Side-chain changes in an antibody Fv modelled against a flavin reductase

The starting design is an antibody Fv whose heavy and light variable domains both rest on the target, a flavin reductase from Micromonosporaceae (possibly just one domain of it). All structures and binding effects here are computed predictions, not experimental measurements.

Target sequence: MLVPRTEHVGERPSWDCRVCGRPWPCATAKVELAEQYHHFSHGLSVYLGSCMIEAIDDWAAGTGGPPADLYERFLGWADPGIA

Starting design: VH: EVQLVESGGGLVQPGGSLRLSCAASGFTFSDYNMNWVRQAPGKGLEWVGEIIKKKKKYTTHYAESVKGRFTISRDDSKNSLYLQMNSLKTEDTAVYYCAREGTSESSYMEDSSGLDPWGQGTTVTVSS VL: DIVMTQTPLSLSVTPGQPASISCKSSQSVLPHLIARLLNWVLQKPGQSPQRLIYEATKRASGVPDRFSGSGSGTDFTLKISRVEAEDVGVYYCMQSFPPPTFGQGTKLEIK

Folding the sequences together gives this model.
């Protein structure tokens, strides 16, 4: 089981970073996840995809509604083709 | 018009304390992250710290050079940002600016609009 | 901490001539992230800093189109197509990755 080592994790149900308070994945989380998963890019995508699904469920239960561009927020920054 | 006005600067001896204020107007203060940046005489800009908006529970972060000595707080009912400076050192001598983090309309993505606007600055001199 | 290195540190330009300022980031992991976090700030003589460029290329409101930002990876550039007298001051690049850091500044003067 892959376990992210970064302390910058999304706090449910808001999905703001527990450490910095910014929308997760925050900039620090992105760098630390990229460094940890540099040999396991597919595993990172699976992890981030599962986070996105949980966030969708959390926002569906709330009154704020889901934000736009969820794929870009959770997965788009990790796409090697963008770099 | 969006405006930030700092106050509370002055002359203080090493080891002393000083509290800076920043009065905000022309925008919904509680919706924005706020920052302190300083500029030593004849030097460049140095980030001091930030305080995150109410929706994100007012989390604070500090430059290593001030961590443990400076405390940032805000009072959204007064549209005010504060910097409590303790155990002051001569290297803390600077003009201190408050600055608003740019538009953060997206709550689900990290937005980097930089710092806009900046206040006029208030001068802190730490000297024996 | 991410180090932002500006060159040149001082620049003397004849009015109407172009100017170019370089900024290099020490952060090579996820370089497109740095581009989204890269800003340019101008501090005119006797004034507080003001935002010029954000997200590496986007002009702030009210900034003339003679200012342009470019770059990718770790290398970023601010260009002024024709320098005017009002452009004098110190230009800083700034990155917003925690903790935010500034370049050393580039002083622009008219000769």

Numbering runs sequentially along each chain, and binder residues are labelled heavy or light. The heavy chain holds a target loop: heavy E50 and E101 form salt bridges with target R22, heavy K56 pairs with target D16, and heavy T59 and H61 lie against target C20. In CDR-H3, heavy Y108 and M109 meet target R73 and its neighbours. The light chain covers a helical surface, with light V29, L30, L33 and F97 spread between target A27 and E35. This design is the first running best, and each candidate is built on whichever design then holds that place.

The first candidate combines heavy K57V and T59E with light L33N and F97W, and is predicted to be less sticky toward the target. Light L33 and F97 originally cover target A27 and nearby residues, where polar asparagine or bulkier tryptophan may fit poorly. The variant has no reliable modelled pose, so this remains an inference.

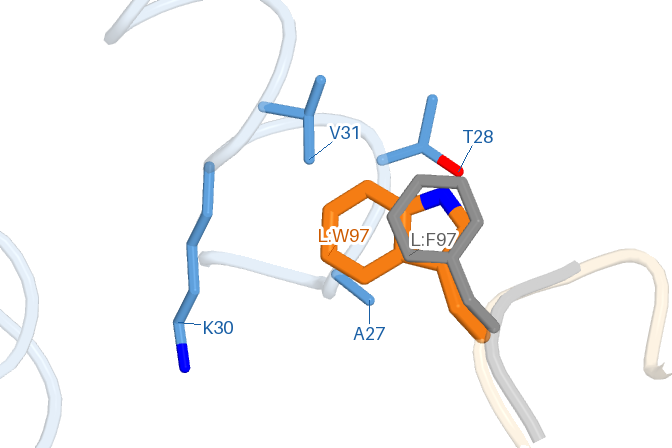
Light F97W near target A27, T28 and V31, overlaid on the earlier pose, with the old side chain gray, the new one orange and target residues blue. Dashes in these pictures mark polar contacts in a single prediction; the text goes by what most predictions agree on, which may be fewer bonds.

For heavy N33Q with heavy I52Y, we'd expect weaker binding than the running best's. Both original residues only graze target R22. Larger side chains could crowd that loop, although their placement is uncertain.

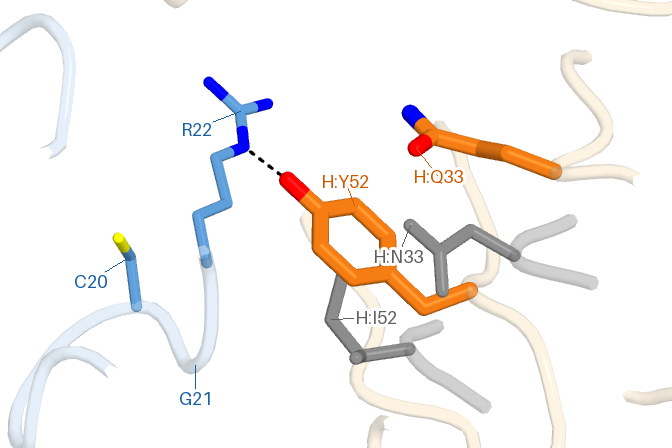
Heavy I52Y and N33Q beside target C20, G21 and R22.

Heavy T59Q with heavy E110D seems to leave predicted complex formation about the same. The aspartate keeps the glutamate's hydrogen bond to the target A27 backbone and adds a salt bridge to target R22. However, the glutamine sits more loosely on target C20 than threonine does, and heavy Y108 leaves target R73. Gains and losses may cancel, and neither mutation is kept.

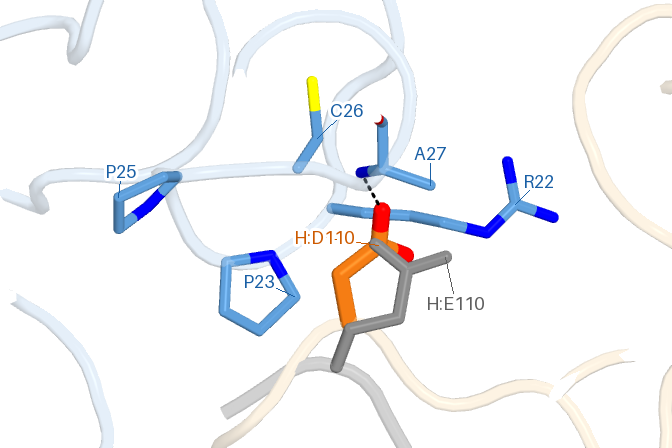
Heavy E110D with target R22, C26 and A27.

With heavy E110V and light P98S, the modelled association deteriorates. Valine's side chain cannot replace the glutamate's hydrogen bond to target A27. Light P98 hardly reaches the target, but its ring may help shape CDR-L3. No dependable pose is available to test either idea.

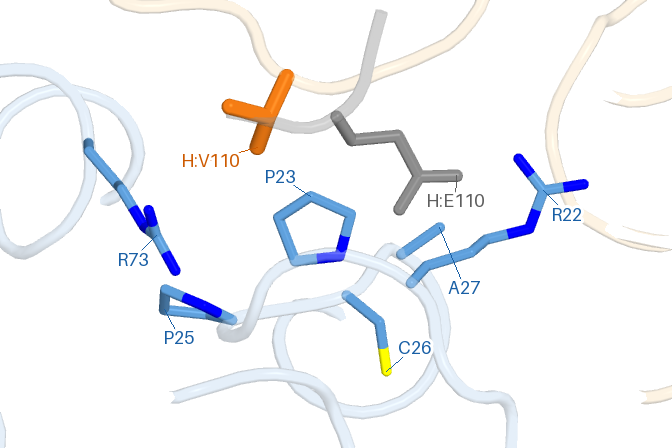
Heavy E110V near target R22, P23 and A27.

Heavy D31Q, I52V and K57S, together with light V29Y, hurt predicted binding. Of the original residues, only light V29 makes substantial contact, against target V31 and E35. Tyrosine may be too large there, but the new arrangement is unresolved and any of the mutations could contribute.

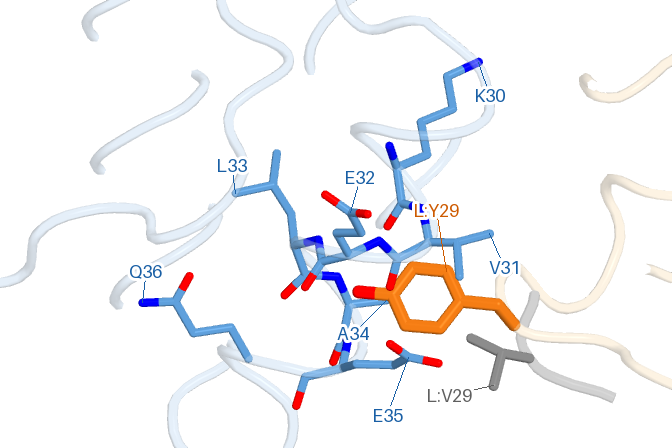
Light V29Y overlaid on the earlier pose, near target V31 and E35.

With heavy Y108E and light L30V in place, the model suggests a poorer binder. Glutamate replaces a ring lying against acidic target D69, inviting repulsion. Valine shortens a leucine that reaches target K30, V31, A34 and W77. Both costs are plausible, though the new contacts are unknown.

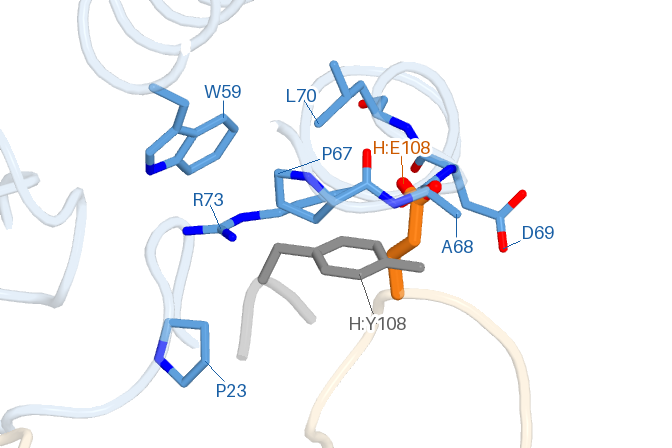
Heavy Y108E overlaid on the earlier pose, near target A68, D69 and R73.

Heavy E101W and E110V, with light Q27Y and R36H, render the binder less sticky in the prediction. The heavy mutations remove the carboxylates that bond to target R22 and the target A27 backbone. Losing these polar anchors could explain the result, but the complex cannot be placed with confidence.

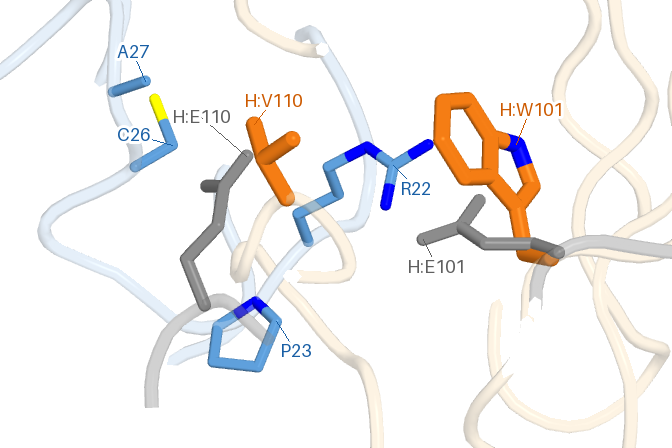
Heavy E110V and E101W overlaid on the earlier pose, near target R22 and A27.

For the candidate with heavy K56L and M109G, we'd expect weaker binding than the running best's. Leucine cannot keep the lysine's salt bridge to target D16, and glycine has no side chain to lay against target E72 and R73. Without a trustworthy pose, this reasoning rests on the old contacts.

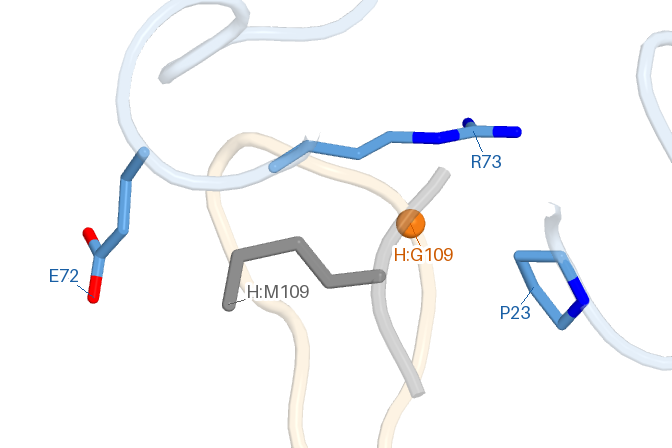
Heavy M109G overlaid on the earlier pose, near target E72 and R73.

Relative to the running best, heavy M109Y with light F97I strongly favors predicted complex formation. Tyrosine retains the methionine's contacts with target E72 and R73, and also touches and hydrogen-bonds to target K30. Isoleucine keeps target A27 but gives up the phenylalanine's contacts with target T28 and V31, perhaps fitting the helix more easily. Heavy K55 takes over from heavy K56 at target D16. Neither mutation can be credited alone, and both enter the new running best.

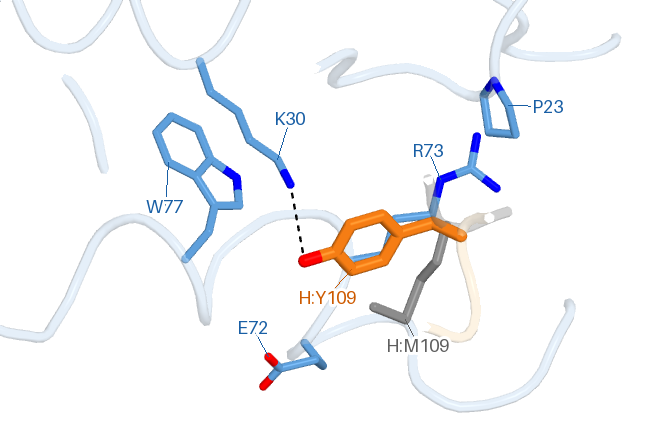
Heavy M109Y with target K30, E72 and R73.

With heavy Y108S and the reversion heavy Y109M, the modelled association improves. Where heavy Y108 simply rests on target D69, serine hydrogen-bonds to it, touches target P67, and makes backbone hydrogen bonds with target D69 and R73. A small polar residue may let the loops approach more closely. Methionine keeps target R73 while losing target K30 and E72, and heavy I52 settles against target R22. This candidate becomes the running best, differing from the start by heavy Y108S and light F97I.

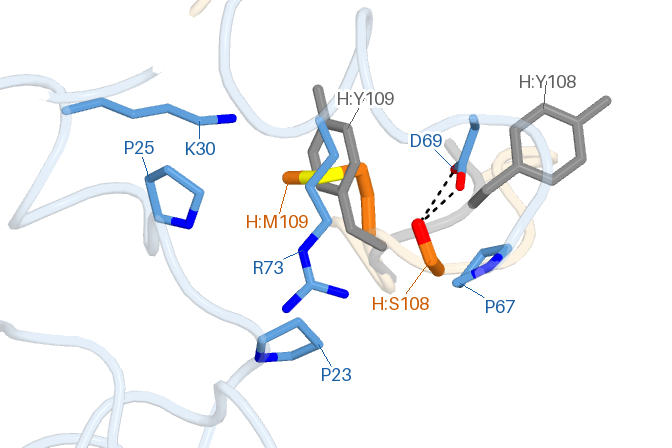
Heavy Y108S and Y109M near target P67, D69 and R73, with the old binder laid onto the new pose.

Heavy S106L and S107Y, with light L30E and R36I, greatly hurt predicted binding. Light L30 lies against target K30, A34 and W77, whereas glutamate keeps only the alanine, and its charge probably suits this largely nonpolar patch poorly. Light L33 and I97 also leave target A27. New contacts, including heavy Y107 against target G76 and W77, evidently do not compensate.

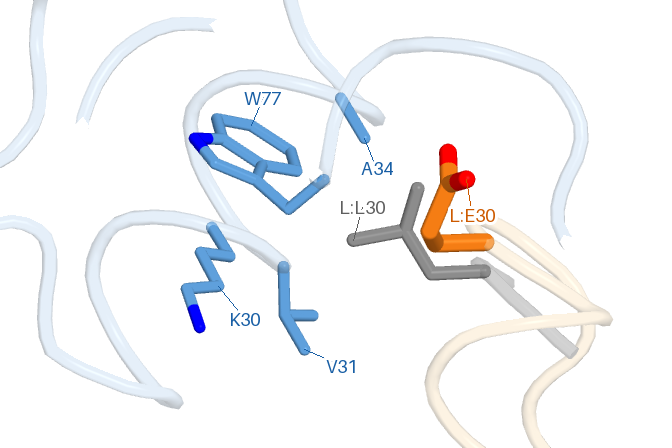
Light L30E with target K30, A34 and W77.

With heavy N33W and E101W in place, the model suggests a much poorer binder. Heavy E101 normally pairs with target R22, which heavy N33 just brushes. The tryptophans remove that charge pairing and may crowd the arginine, though no reliable pose shows where they go.

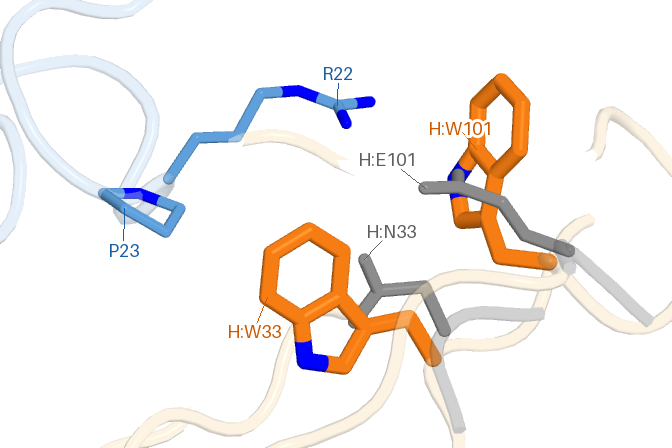
Heavy N33W and E101W beside target R22 and P23.

Heavy S106G with light R36L is predicted to make the binder far less sticky. Heavy position 106 has no steady contact before or after, and leucine removes a positive charge near target K30, which ought to ease repulsion. Heavy I52 does slip off target R22, but the contacts do not explain so large a drop. Altered loop shape or flexibility is one possibility.

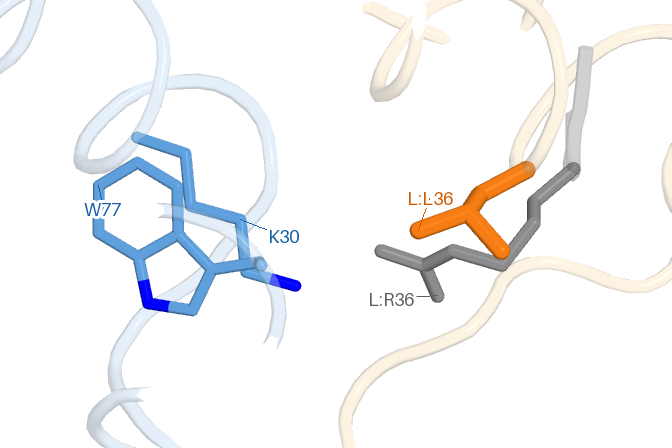
Light R36L near target K30 and W77.

For light L30K with light L33F, we'd expect much weaker binding than the running best's. Lysine abandons the patch held by light L30 and merely grazes target A78. Phenylalanine keeps target K30 and trades target A27 for V31 and W77. Reaching the target's tryptophan from a nearby position seems not to make up for the original leucine pair.

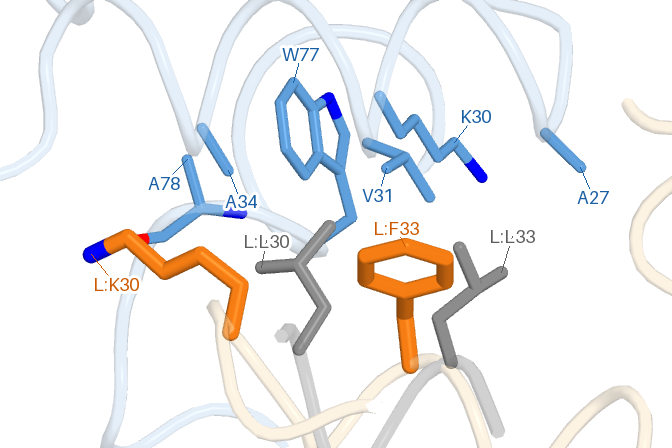
Light L33F and L30K with target K30, V31, W77 and A78.

Relative to the running best, heavy S108A with light L30W strongly disfavors predicted complex formation. Alanine still touches target D69, but the serine's hydrogen bonds are gone. Tryptophan contacts target A34 and A78 while losing the leucine's hold on target K30 and W77, so extra hydrophobic bulk need not mean better packing. Either change could drive the loss.

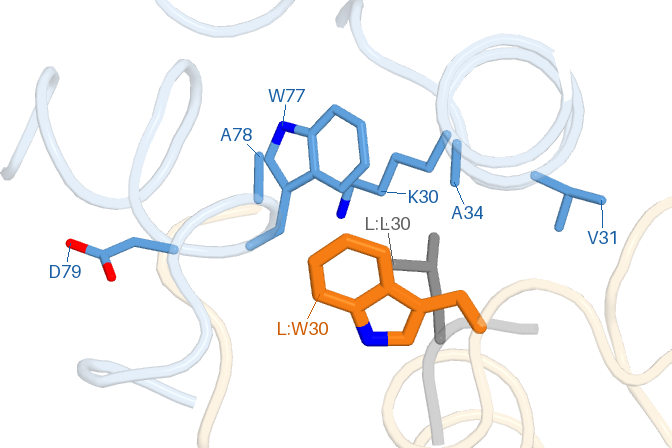
Light L30W with target K30, A34, W77 and A78.

With heavy I52T and M109V, the modelled association deteriorates sharply. The original side chains lie against target R22 and R73, respectively. Arginine offers a hydrocarbon stalk as well as a charge, and these shorter replacements may fail to cover it. Their own contacts cannot be assigned reliably.

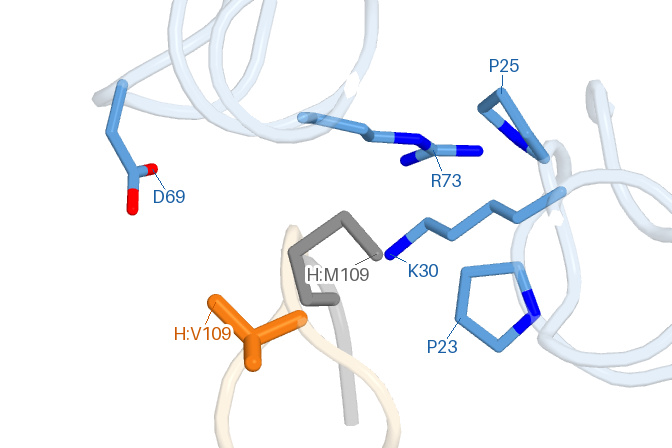
Heavy M109V near target P23, K30 and R73.

Heavy I52L, K56R and D111E, with light H32K, help predicted binding. Leucine keeps target R22 and adds target G21. Heavy K56 has no steady contact in the running best, whereas arginine touches target P23 and takes the target D16 salt bridge from heavy K55. Glutamate forms a salt bridge with target K30, which the shorter aspartate scarcely reaches. Light K32 stays against target I82 and A83, with the backbone hydrogen bond shifting from the former to the latter. Better reach may underlie the gain, and all four mutations pass into the running best.

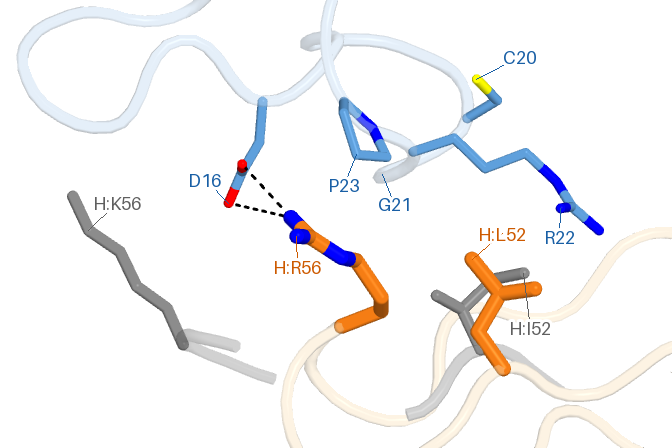
Heavy I52L and K56R with target D16, G21, R22 and P23.

With heavy R56S and M109Y in place, the model suggests a much poorer binder. Serine loses the arginine's contacts with target D16 and P23. Tyrosine rests on target R73 as methionine does, without its earlier bond to target K30, while heavy S107 and S108 lose hydrogen bonds to target D69 and R73, respectively. Because heavy M109Y also appears in an improved candidate, the cost may come from the lost salt bridge or from the tyrosine's changed surroundings.

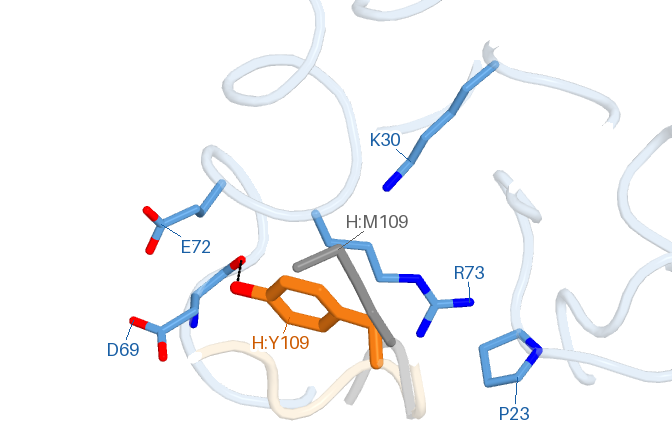
Heavy M109Y with target K30, D69 and R73.

The best design overall carries heavy I52L, K56R, Y108S and D111E with light H32K and F97I. It is predicted to bind far better than the start, and its interface is modelled with confidence.

Final design: VH: EVQLVESGGGLVQPGGSLRLSCAASGFTFSDYNMNWVRQAPGKGLEWVGEILKKKRKYTTHYAESVKGRFTISRDDSKNSLYLQMNSLKTEDTAVYYCAREGTSESSSMEESSGLDPWGQGTTVTVSS VL: DIVMTQTPLSLSVTPGQPASISCKSSQSVLPKLIARLLNWVLQKPGQSPQRLIYEATKRASGVPDRFSGSGSGTDFTLKISRVEAEDVGVYYCMQSIPPPTFGQGTKLEIK

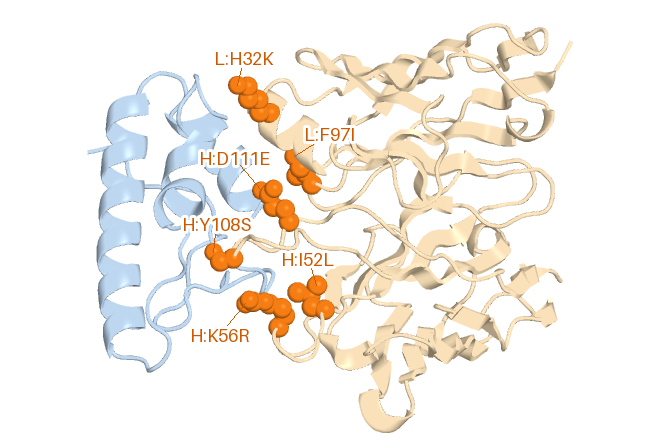
The final complex, with the target pale blue, the binder pale orange and side chains that differ from the start as orange spheres.

The predictions favor a binder that matches this target's exposed charges: acids at heavy 50 and 101 for target R22, arginine at heavy 56 for target D16, and glutamate at heavy 111 for target K30. Serines at heavy 107 and 108 supply hydrogen bonds around target D69, while heavy L52 and M109 cover target R22 and R73. On the light chain, the predictions favor medium-sized aliphatic residues, with light L30, L33 and I97 covering the helical patch formed by target A27, K30, V31, A34 and W77. Light K32 holds the target's tail at I82 and A83.

The candidates that fare worse suggest what to avoid: replacing light L30 with a charged, shorter or bulkier residue, removing the acid at heavy 101 or 110, shortening heavy M109, or crowding target R22 with aromatic rings. Every candidate changes several residues at once, so these are predicted preferences of combinations, and the share owed to each position remains an inference.